Minibinder substitutions against a DUF3168 domain-containing protein

The target was a DUF3168 domain-containing protein from Nocardioides simplex.

Target sequence: MSDIATLVAFLTGDPLVRVYELNKVPERPEHPYVVLSLSHAAPGPATSDGHKSTPKRIVARAFARTADGLEEVCAALDGRLNGRALPLPDSPVAEFEMSTDVDRDAATTGVLGSLMTYKF

Starting binder sequence: SRREEALARFRRILERFRLADPEMKADLPLGREMRRVLQELVDDGGADLAGVAAQLKAVYPQAQNPRMRGYANYNAHRVARLA

Backbone model:
Amino acid sequence: MSDIATLVAFLTGDPLVRVYELNKVPERPEHPYVVLSLSHAAPGPATSDGHKSTPKRIVARAFARTADGLEEVCAALDGRLNGRALPLPDSPVAEFEMSTDVDRDAATTGVLGSLMTYKF
Amino acid sequence: SRREEALARFRRILERFRLADPEMKADLPLGREMRRVLQELVDDGGADLAGVAAQLKAVYPQAQNPRMRGYANYNAHRVARLA
Repeated sequence: MSDIATLVAFLTGDPLVRVYELNKVPERPEHPYVVLSLSHAAPGPATSDGHKSTPKRIVARAFARTADGLEEVCAALDGRLNGRALPLPDSPVAEFEMSTDVDRDAATTGVLGSLMTYKF
Repeated sequence: SRREEALARFRRILERFRLADPEMKADLPLGREMRRVLQELVDDGGADLAGVAAQLKAVYPQAQNPRMRGYANYNAHRVARLA
């Protein structure tokens, strides 16, 4: 099972019942929902053997039709991620990096969005 | 004053975040009340929003309930962006 699939399974569960991988979002998802992806920070000269000098980043984008719904999803994400050991090899600890409001094409019509990132 | 009353409510809710039982499930009304009082402070225009955000961040290491930690962190960063 891939790391992203493992993290989706880890994060899914009351109240986060709809967590999707970036390329697996349904055409018309029910709200609220979360889109999850992994990225790497740009590496320095640190692709040397045997260590992970470039942090990985969890990118979580939450969408909801109400401010209450968005806040709950974001709080639940943070409670499961920030300062927590992840169910990945070597049990890396995720730390909150940043958040911002997200306004994708579909979000301009009454859908609220937030992007939150965590480094591990 | 209205600002002082809002700050007093903010501090009471923040204490509830700090003291929440680690086994307690999500408390939607408490999270909603925090968001309301923060909006009142934002709308006031004279409140020290950077100070409010700092108080929310300070609760984070003190709260044992994961949802309350999440509410505190989310709202701290949201308020800081509005400051």

Nothing was measured in the lab, and all structures and outcomes described here were computed predictions.

Round 1 made G70L and Y74I in helix 4 of the binder. G70 had grazed target A75, D78 and G79, and Y74 had rested against target E71 and C74. With these substitutions, predicted affinity fell below that of the starting design. The variant could not be placed reliably on the target. Leucine may have crowded a tight spot, or isoleucine may have been a poor stand-in for the aromatic ring.

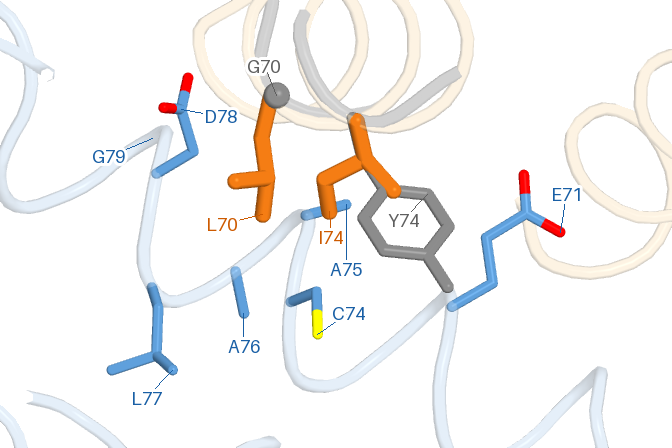
G70L and Y74I on the earlier pose, with old side chains gray, new ones orange and target residues, including E71, C74 and D78, blue. These views use one predicted model apiece and draw its polar contacts as dashes; the description keeps to bonds found in a majority of the models.

Round 2 paired R35L with R67F. Binder R35, in helix 2, had formed salt bridges with target D68 and E71, while binder R67, in helix 4, had touched target P15 and A76 near the like-charged R80. Predicted binding was down against the starting design, and no dependable pose emerged. Losing the salt bridges may have outweighed any relief from charge repulsion.

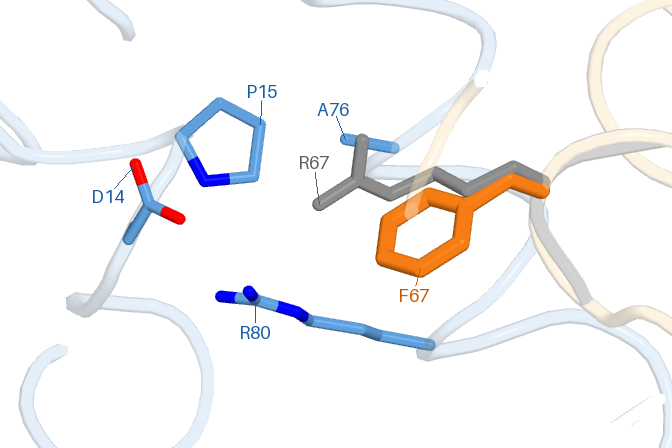
R67F on the earlier pose, with target D14, P15, A76 and R80.

Round 3 tried R35E and Y74F, changing two binder residues that both contacted target E71. The variant was predicted to be a weaker binder than the starting design, and its placement was uncertain. Glutamate beside target D68 and E71 would probably be repelled, although removing the tyrosine hydroxyl could also have mattered.

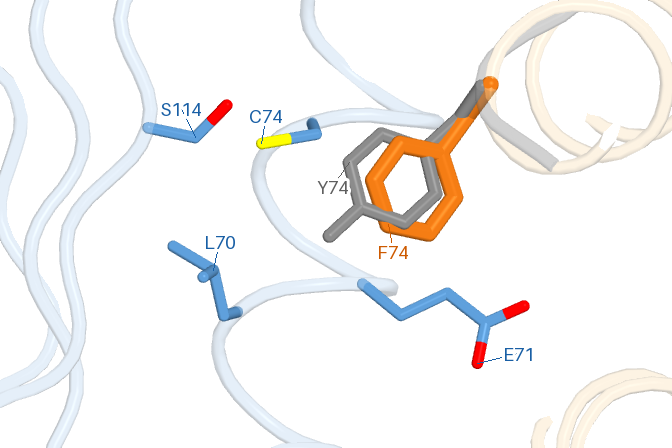
Y74F on the earlier pose, with target L70, E71, C74 and S114.

Round 4 combined M24L, in a binder loop with no regular target contact, and H77Q, where helix 4 met target F96. With this pair, predicted affinity rose, and both were carried forward. Q77 still lay against F96, now joined by binder N73, which stopped packing against target D78. Binder Y60 traded a hydrogen bond to the target N82 backbone for one to D78, and binder R32 lost its packing against target D68. This resettling may explain the gain, which could not be assigned to either substitution.

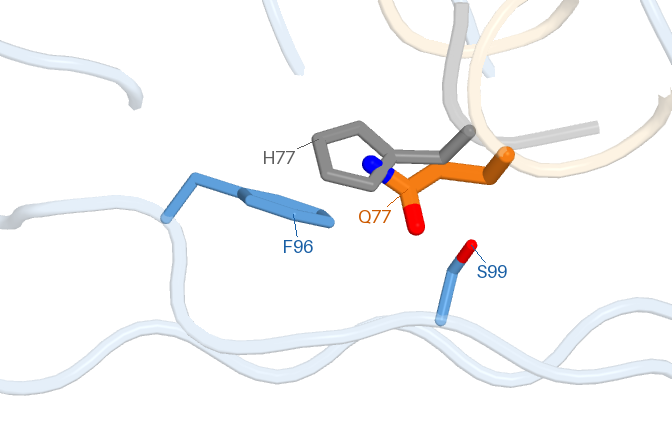
H77Q with target F96 and S99.

Round 5 introduced G31K and N75H. Binder G31, in helix 2, had only brushed target E71, to which binder N75, in helix 4, had made a hydrogen bond. Predicted binding was sharply down against the best design so far, with no reliable pose. Although lysine complements glutamate in charge, there may have been too little room for it at position 31. The histidine's share was unclear.

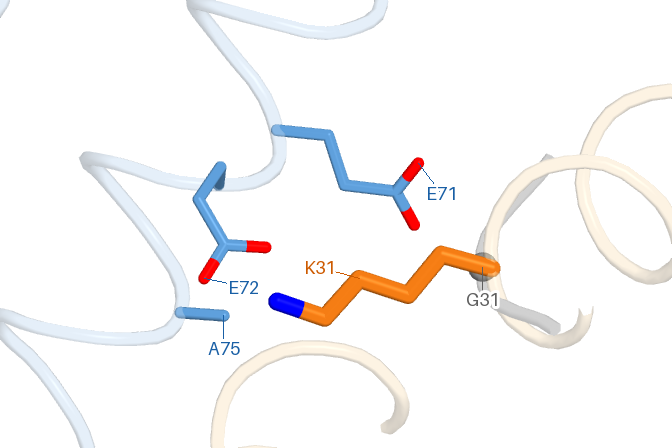
G31K on the earlier pose, with target E71, E72 and A75.

Round 6 made Y71H and Y74N in helix 4. Binder Y71 had covered target E71 and A75 and hydrogen-bonded to E72, while binder Y74 had met target E71 and C74. The variant was modelled as a much weaker binder than the best design so far and had no clear docking position. Shrinking both tyrosines probably removed much of the surface laid against the target helix.

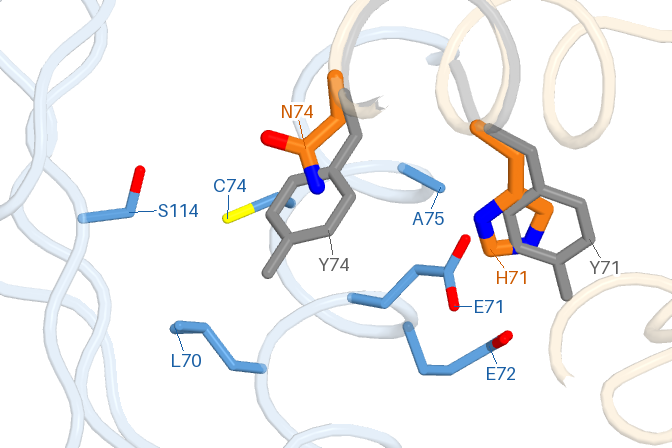
Y71H and Y74N on the earlier pose, with target E71, E72, C74 and A75.

Round 7 tested E40P, at a helix 2 position without lasting target contact, and N75F, at the binder asparagine hydrogen-bonded to target E71. With these substitutions, predicted affinity rose greatly, and both were kept. F75 packed against E71, and binder R78 gained a salt bridge to target D101. Binder R35 lost its packing against target D68, and binder Y71 its hydrogen bond to target E72. The carbon stretch of the glutamate side chain may have suited a nonpolar ring, though an indirect effect of the proline remained possible.

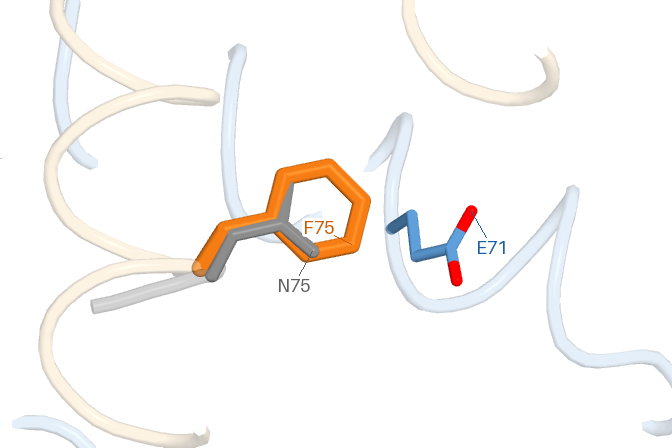
N75F with target E71.

Round 8 made L28V and P29A in helix 2. Binder L28 had leaned on target D68, and P29 had no consistent partner. Predicted binding was up against the best design so far, and this variant took its place. V28 reached both D68 and E72 on the target, while binder N73 lost contact with target F96. Valine may have fitted more neatly, or replacing proline may have adjusted the helix.

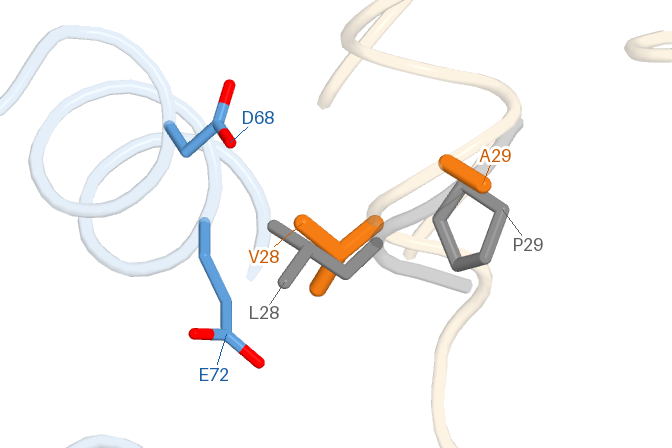
L28V and P29A with target D68 and E72.

Round 9 combined G31K with Y71I. Binder G31 had sat just within reach of target E71, and binder Y71 had spread across target E71, E72 and A75. The variant was predicted to be a far weaker binder than the best design so far, and its pose was unresolved. A second loss with G31K fitted the idea of crowding, but isoleucine also lacked the tyrosine's broad, flat face.

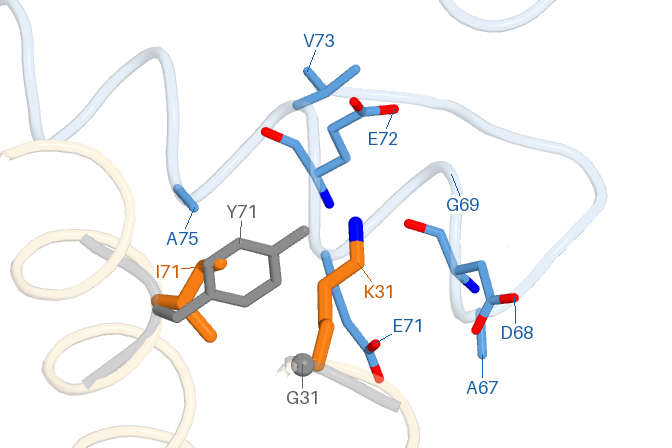
Y71I and G31K on the earlier pose, with target D68, E71, E72 and A75.

Round 10 tried R35N and R67Y. Binder R35 had touched target A67 and bridged to D68 and E71. Binder R67 had hydrogen-bonded to the target D14 backbone and rested on P15 and A76. With this pair, predicted affinity fell steeply. The binder adopted a different pose, in which N35 had no stable contact and Y67 lay against target P89. One or both arginines probably helped set the original orientation.

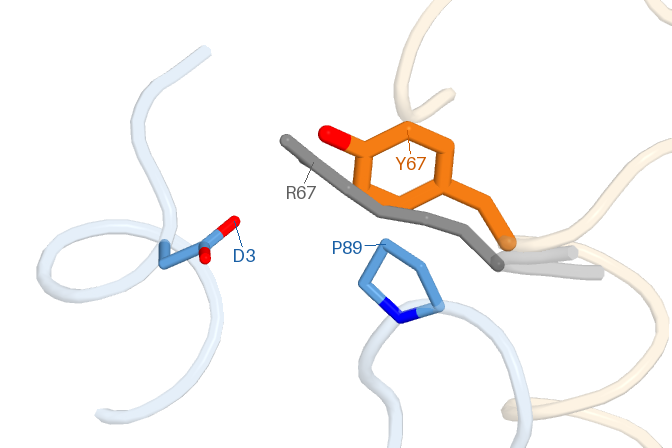
R67Y with target D3 and P89, the old binder overlaid on the variant's pose.

Round 11 made V28A and R81L. Binder V28 had contacted target D68 and E72. Binder R81, in helix 4, had hydrogen-bonded to the backbone and side chain of target S99, touched T100 and formed a salt bridge with D101. Computed binding was far down against the best design so far. A28 lost regular contact and L81 only skimmed T100 and D101, although binder N73 regained target F96. Alanine was probably too short, and leucine could supply none of the arginine's polar bonds.

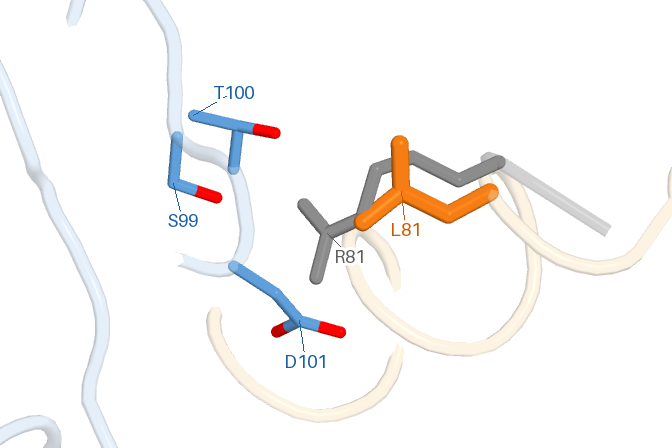
R81L with target S99, T100 and D101.

Round 12 paired A26V, in a binder loop without steady contact, with Y60V in helix 3. Y60 had lain against target N82 and hydrogen-bonded to its backbone. Set against the best design so far, the variant was a much weaker binder in the prediction and could not be docked with confidence. Valine lacked both the reach and the hydroxyl of tyrosine, which was a plausible cause.

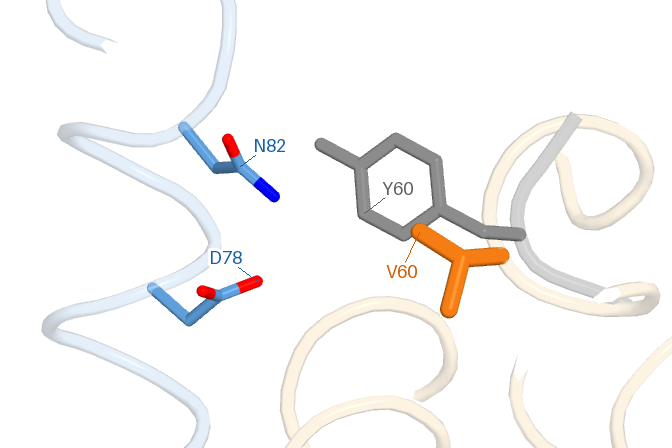
Y60V on the earlier pose, with target D78 and N82.

Round 13 introduced Q77E and R81F. Binder Q77 had touched target F96, and binder R81 had engaged target S99, T100 and D101. With these substitutions, predicted affinity dropped heavily, leaving no trustworthy pose. Together they made helix 4 more negative near an acidic part of the target and removed the arginine's hydrogen bond donors, either of which could have hurt.

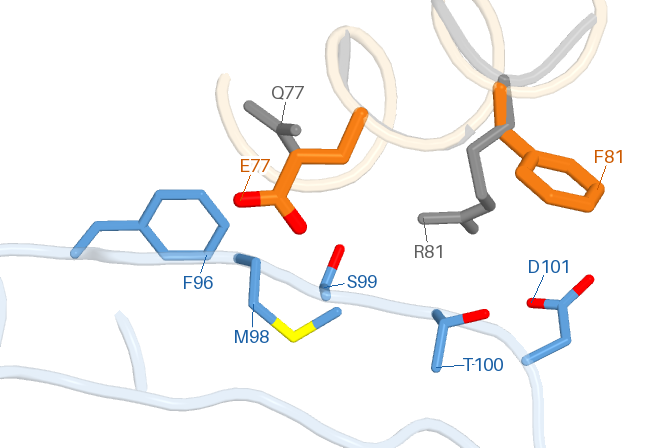
R81F and Q77E on the earlier pose, with target F96, S99, T100 and D101.

Round 14 tested Y60W and R78D. Binder Y60 had contacted target N82, and binder R78 had paired with target D101. Predicted binding was down by a wide margin against the best design so far, and the placement was uncertain. Aspartate would be expected to repel D101, and the bulkier tryptophan may not have reproduced the tyrosine's hydrogen bond.

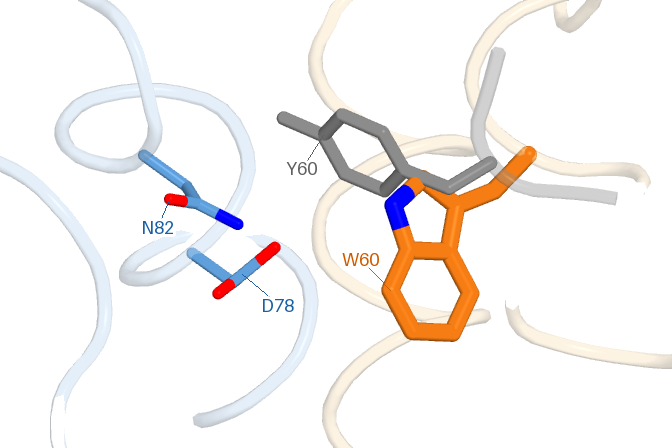
Y60W on the earlier pose, with target D78 and N82.

Round 15 made K25H and R35Q. Binder K25, in a loop, had made glancing contact with target D14, while R35 had held its salt bridges to target D68 and E71. The variant was predicted to be a far weaker binder than the best design so far, with no settled pose. Glutamine is polar but neutral, so the result was consistent with a need for positive charge at position 35.

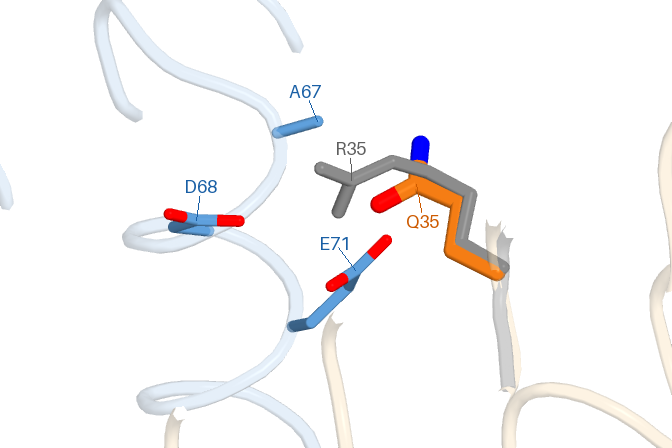
R35Q on the earlier pose, with target A67, D68 and E71.

Round 16 combined K25E with F75R. Binder K25 had lightly touched target D14, and binder F75 had rested on target E71. With this pair, predicted affinity fell sharply. R75 formed a salt bridge with E71, but E25 had no lasting contact, and packing was lost between binder V28 and target D68 and between binder R35 and target A67. The new ion pair may have been worth less than the ring's packing, and the charge reversal near D14 may have added to the cost.

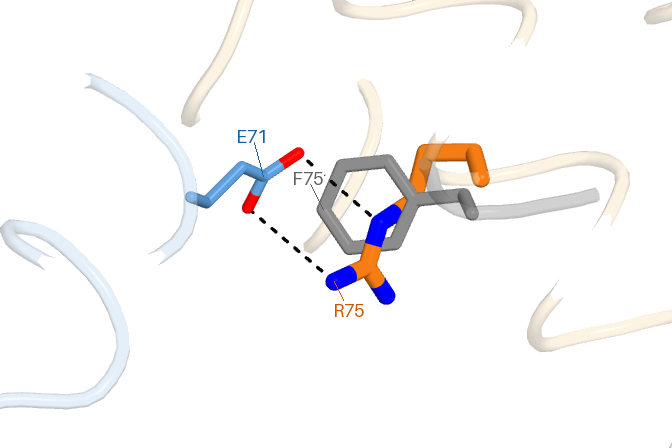
F75R with target E71.

Round 17 tried A26M and R81M. Binder A26 had no regular partner, whereas R81 had bonded to target S99 and D101. Modelled binding was far down against the best design so far, and no reliable pose was found. Methionine is long and flexible like arginine, so the missing charge and hydrogen bond donors were a likely explanation.

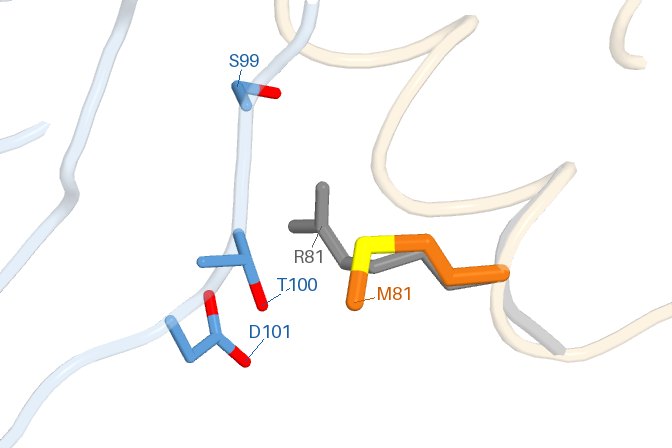
R81M on the earlier pose, with target S99, T100 and D101.

Round 18 made Y60H and Y74K. Binder Y60 had met target N82, and binder Y74 had lain over target E71 and C74. The variant was predicted to be a much weaker binder than the best design so far, and its position on the target was undetermined. Histidine may have fallen short of the N82 backbone, and lysine, despite its charge, offered no ring to cover C74.

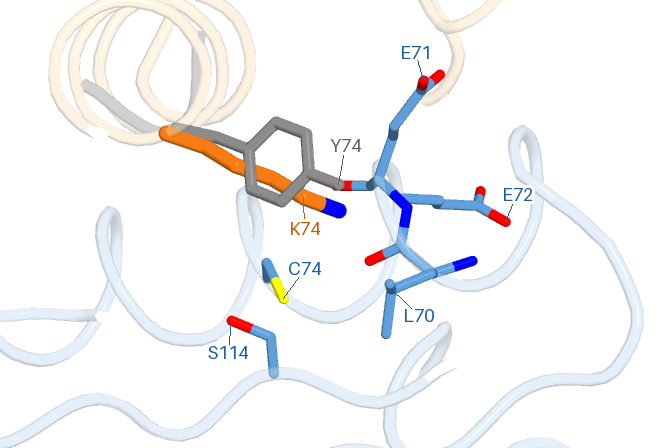
Y74K on the earlier pose, with target L70, E71, E72 and C74.

The best design overall came from round 8 and carried M24L, L28V, P29A, E40P, N75F and H77Q. It was predicted to bind far better than the starting design, with a confidently modelled interface.

Final binder sequence: SRREEALARFRRILERFRLADPELKADVALGREMRRVLQPLVDDGGADLAGVAAQLKAVYPQAQNPRMRGYANYFAQRVARLA

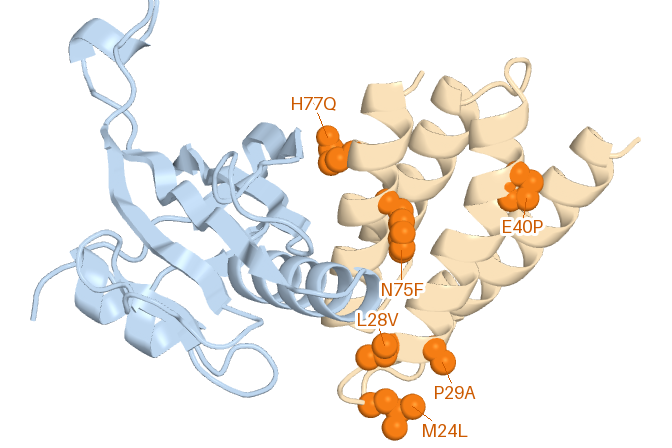
The final complex, with the target pale blue, the binder pale orange and side chains that differ from the start as orange spheres.

Overall, the predictions favored arginines facing the target's acidic residues: binder R32 and R35 at target D68, R35 also at E71, and binder R78 and R81 at target D101, with R81 also bonding to S99. Against the target helix around E71 they favored aromatic rings at binder positions 71, 74 and 75, with valine nearby at 28. Binder Y60 and R67 supplied hydrogen bonds to the target backbone at N82 and D14, while the amides of binder N73 and Q77 met target D78 and F96.

The predictions disfavored variants that removed the positive charge at binder positions 35, 67, 78 or 81, replaced the tyrosines at 60, 71 or 74, enlarged the glycines at 31 or 70, cut position 28 back to alanine, or put histidine or arginine at 75. Because every substitution was tested with a partner, these preferences remained inferences, best supported at positions 35, 60, 74 and 81, where several different replacements all accompanied weaker predicted binding.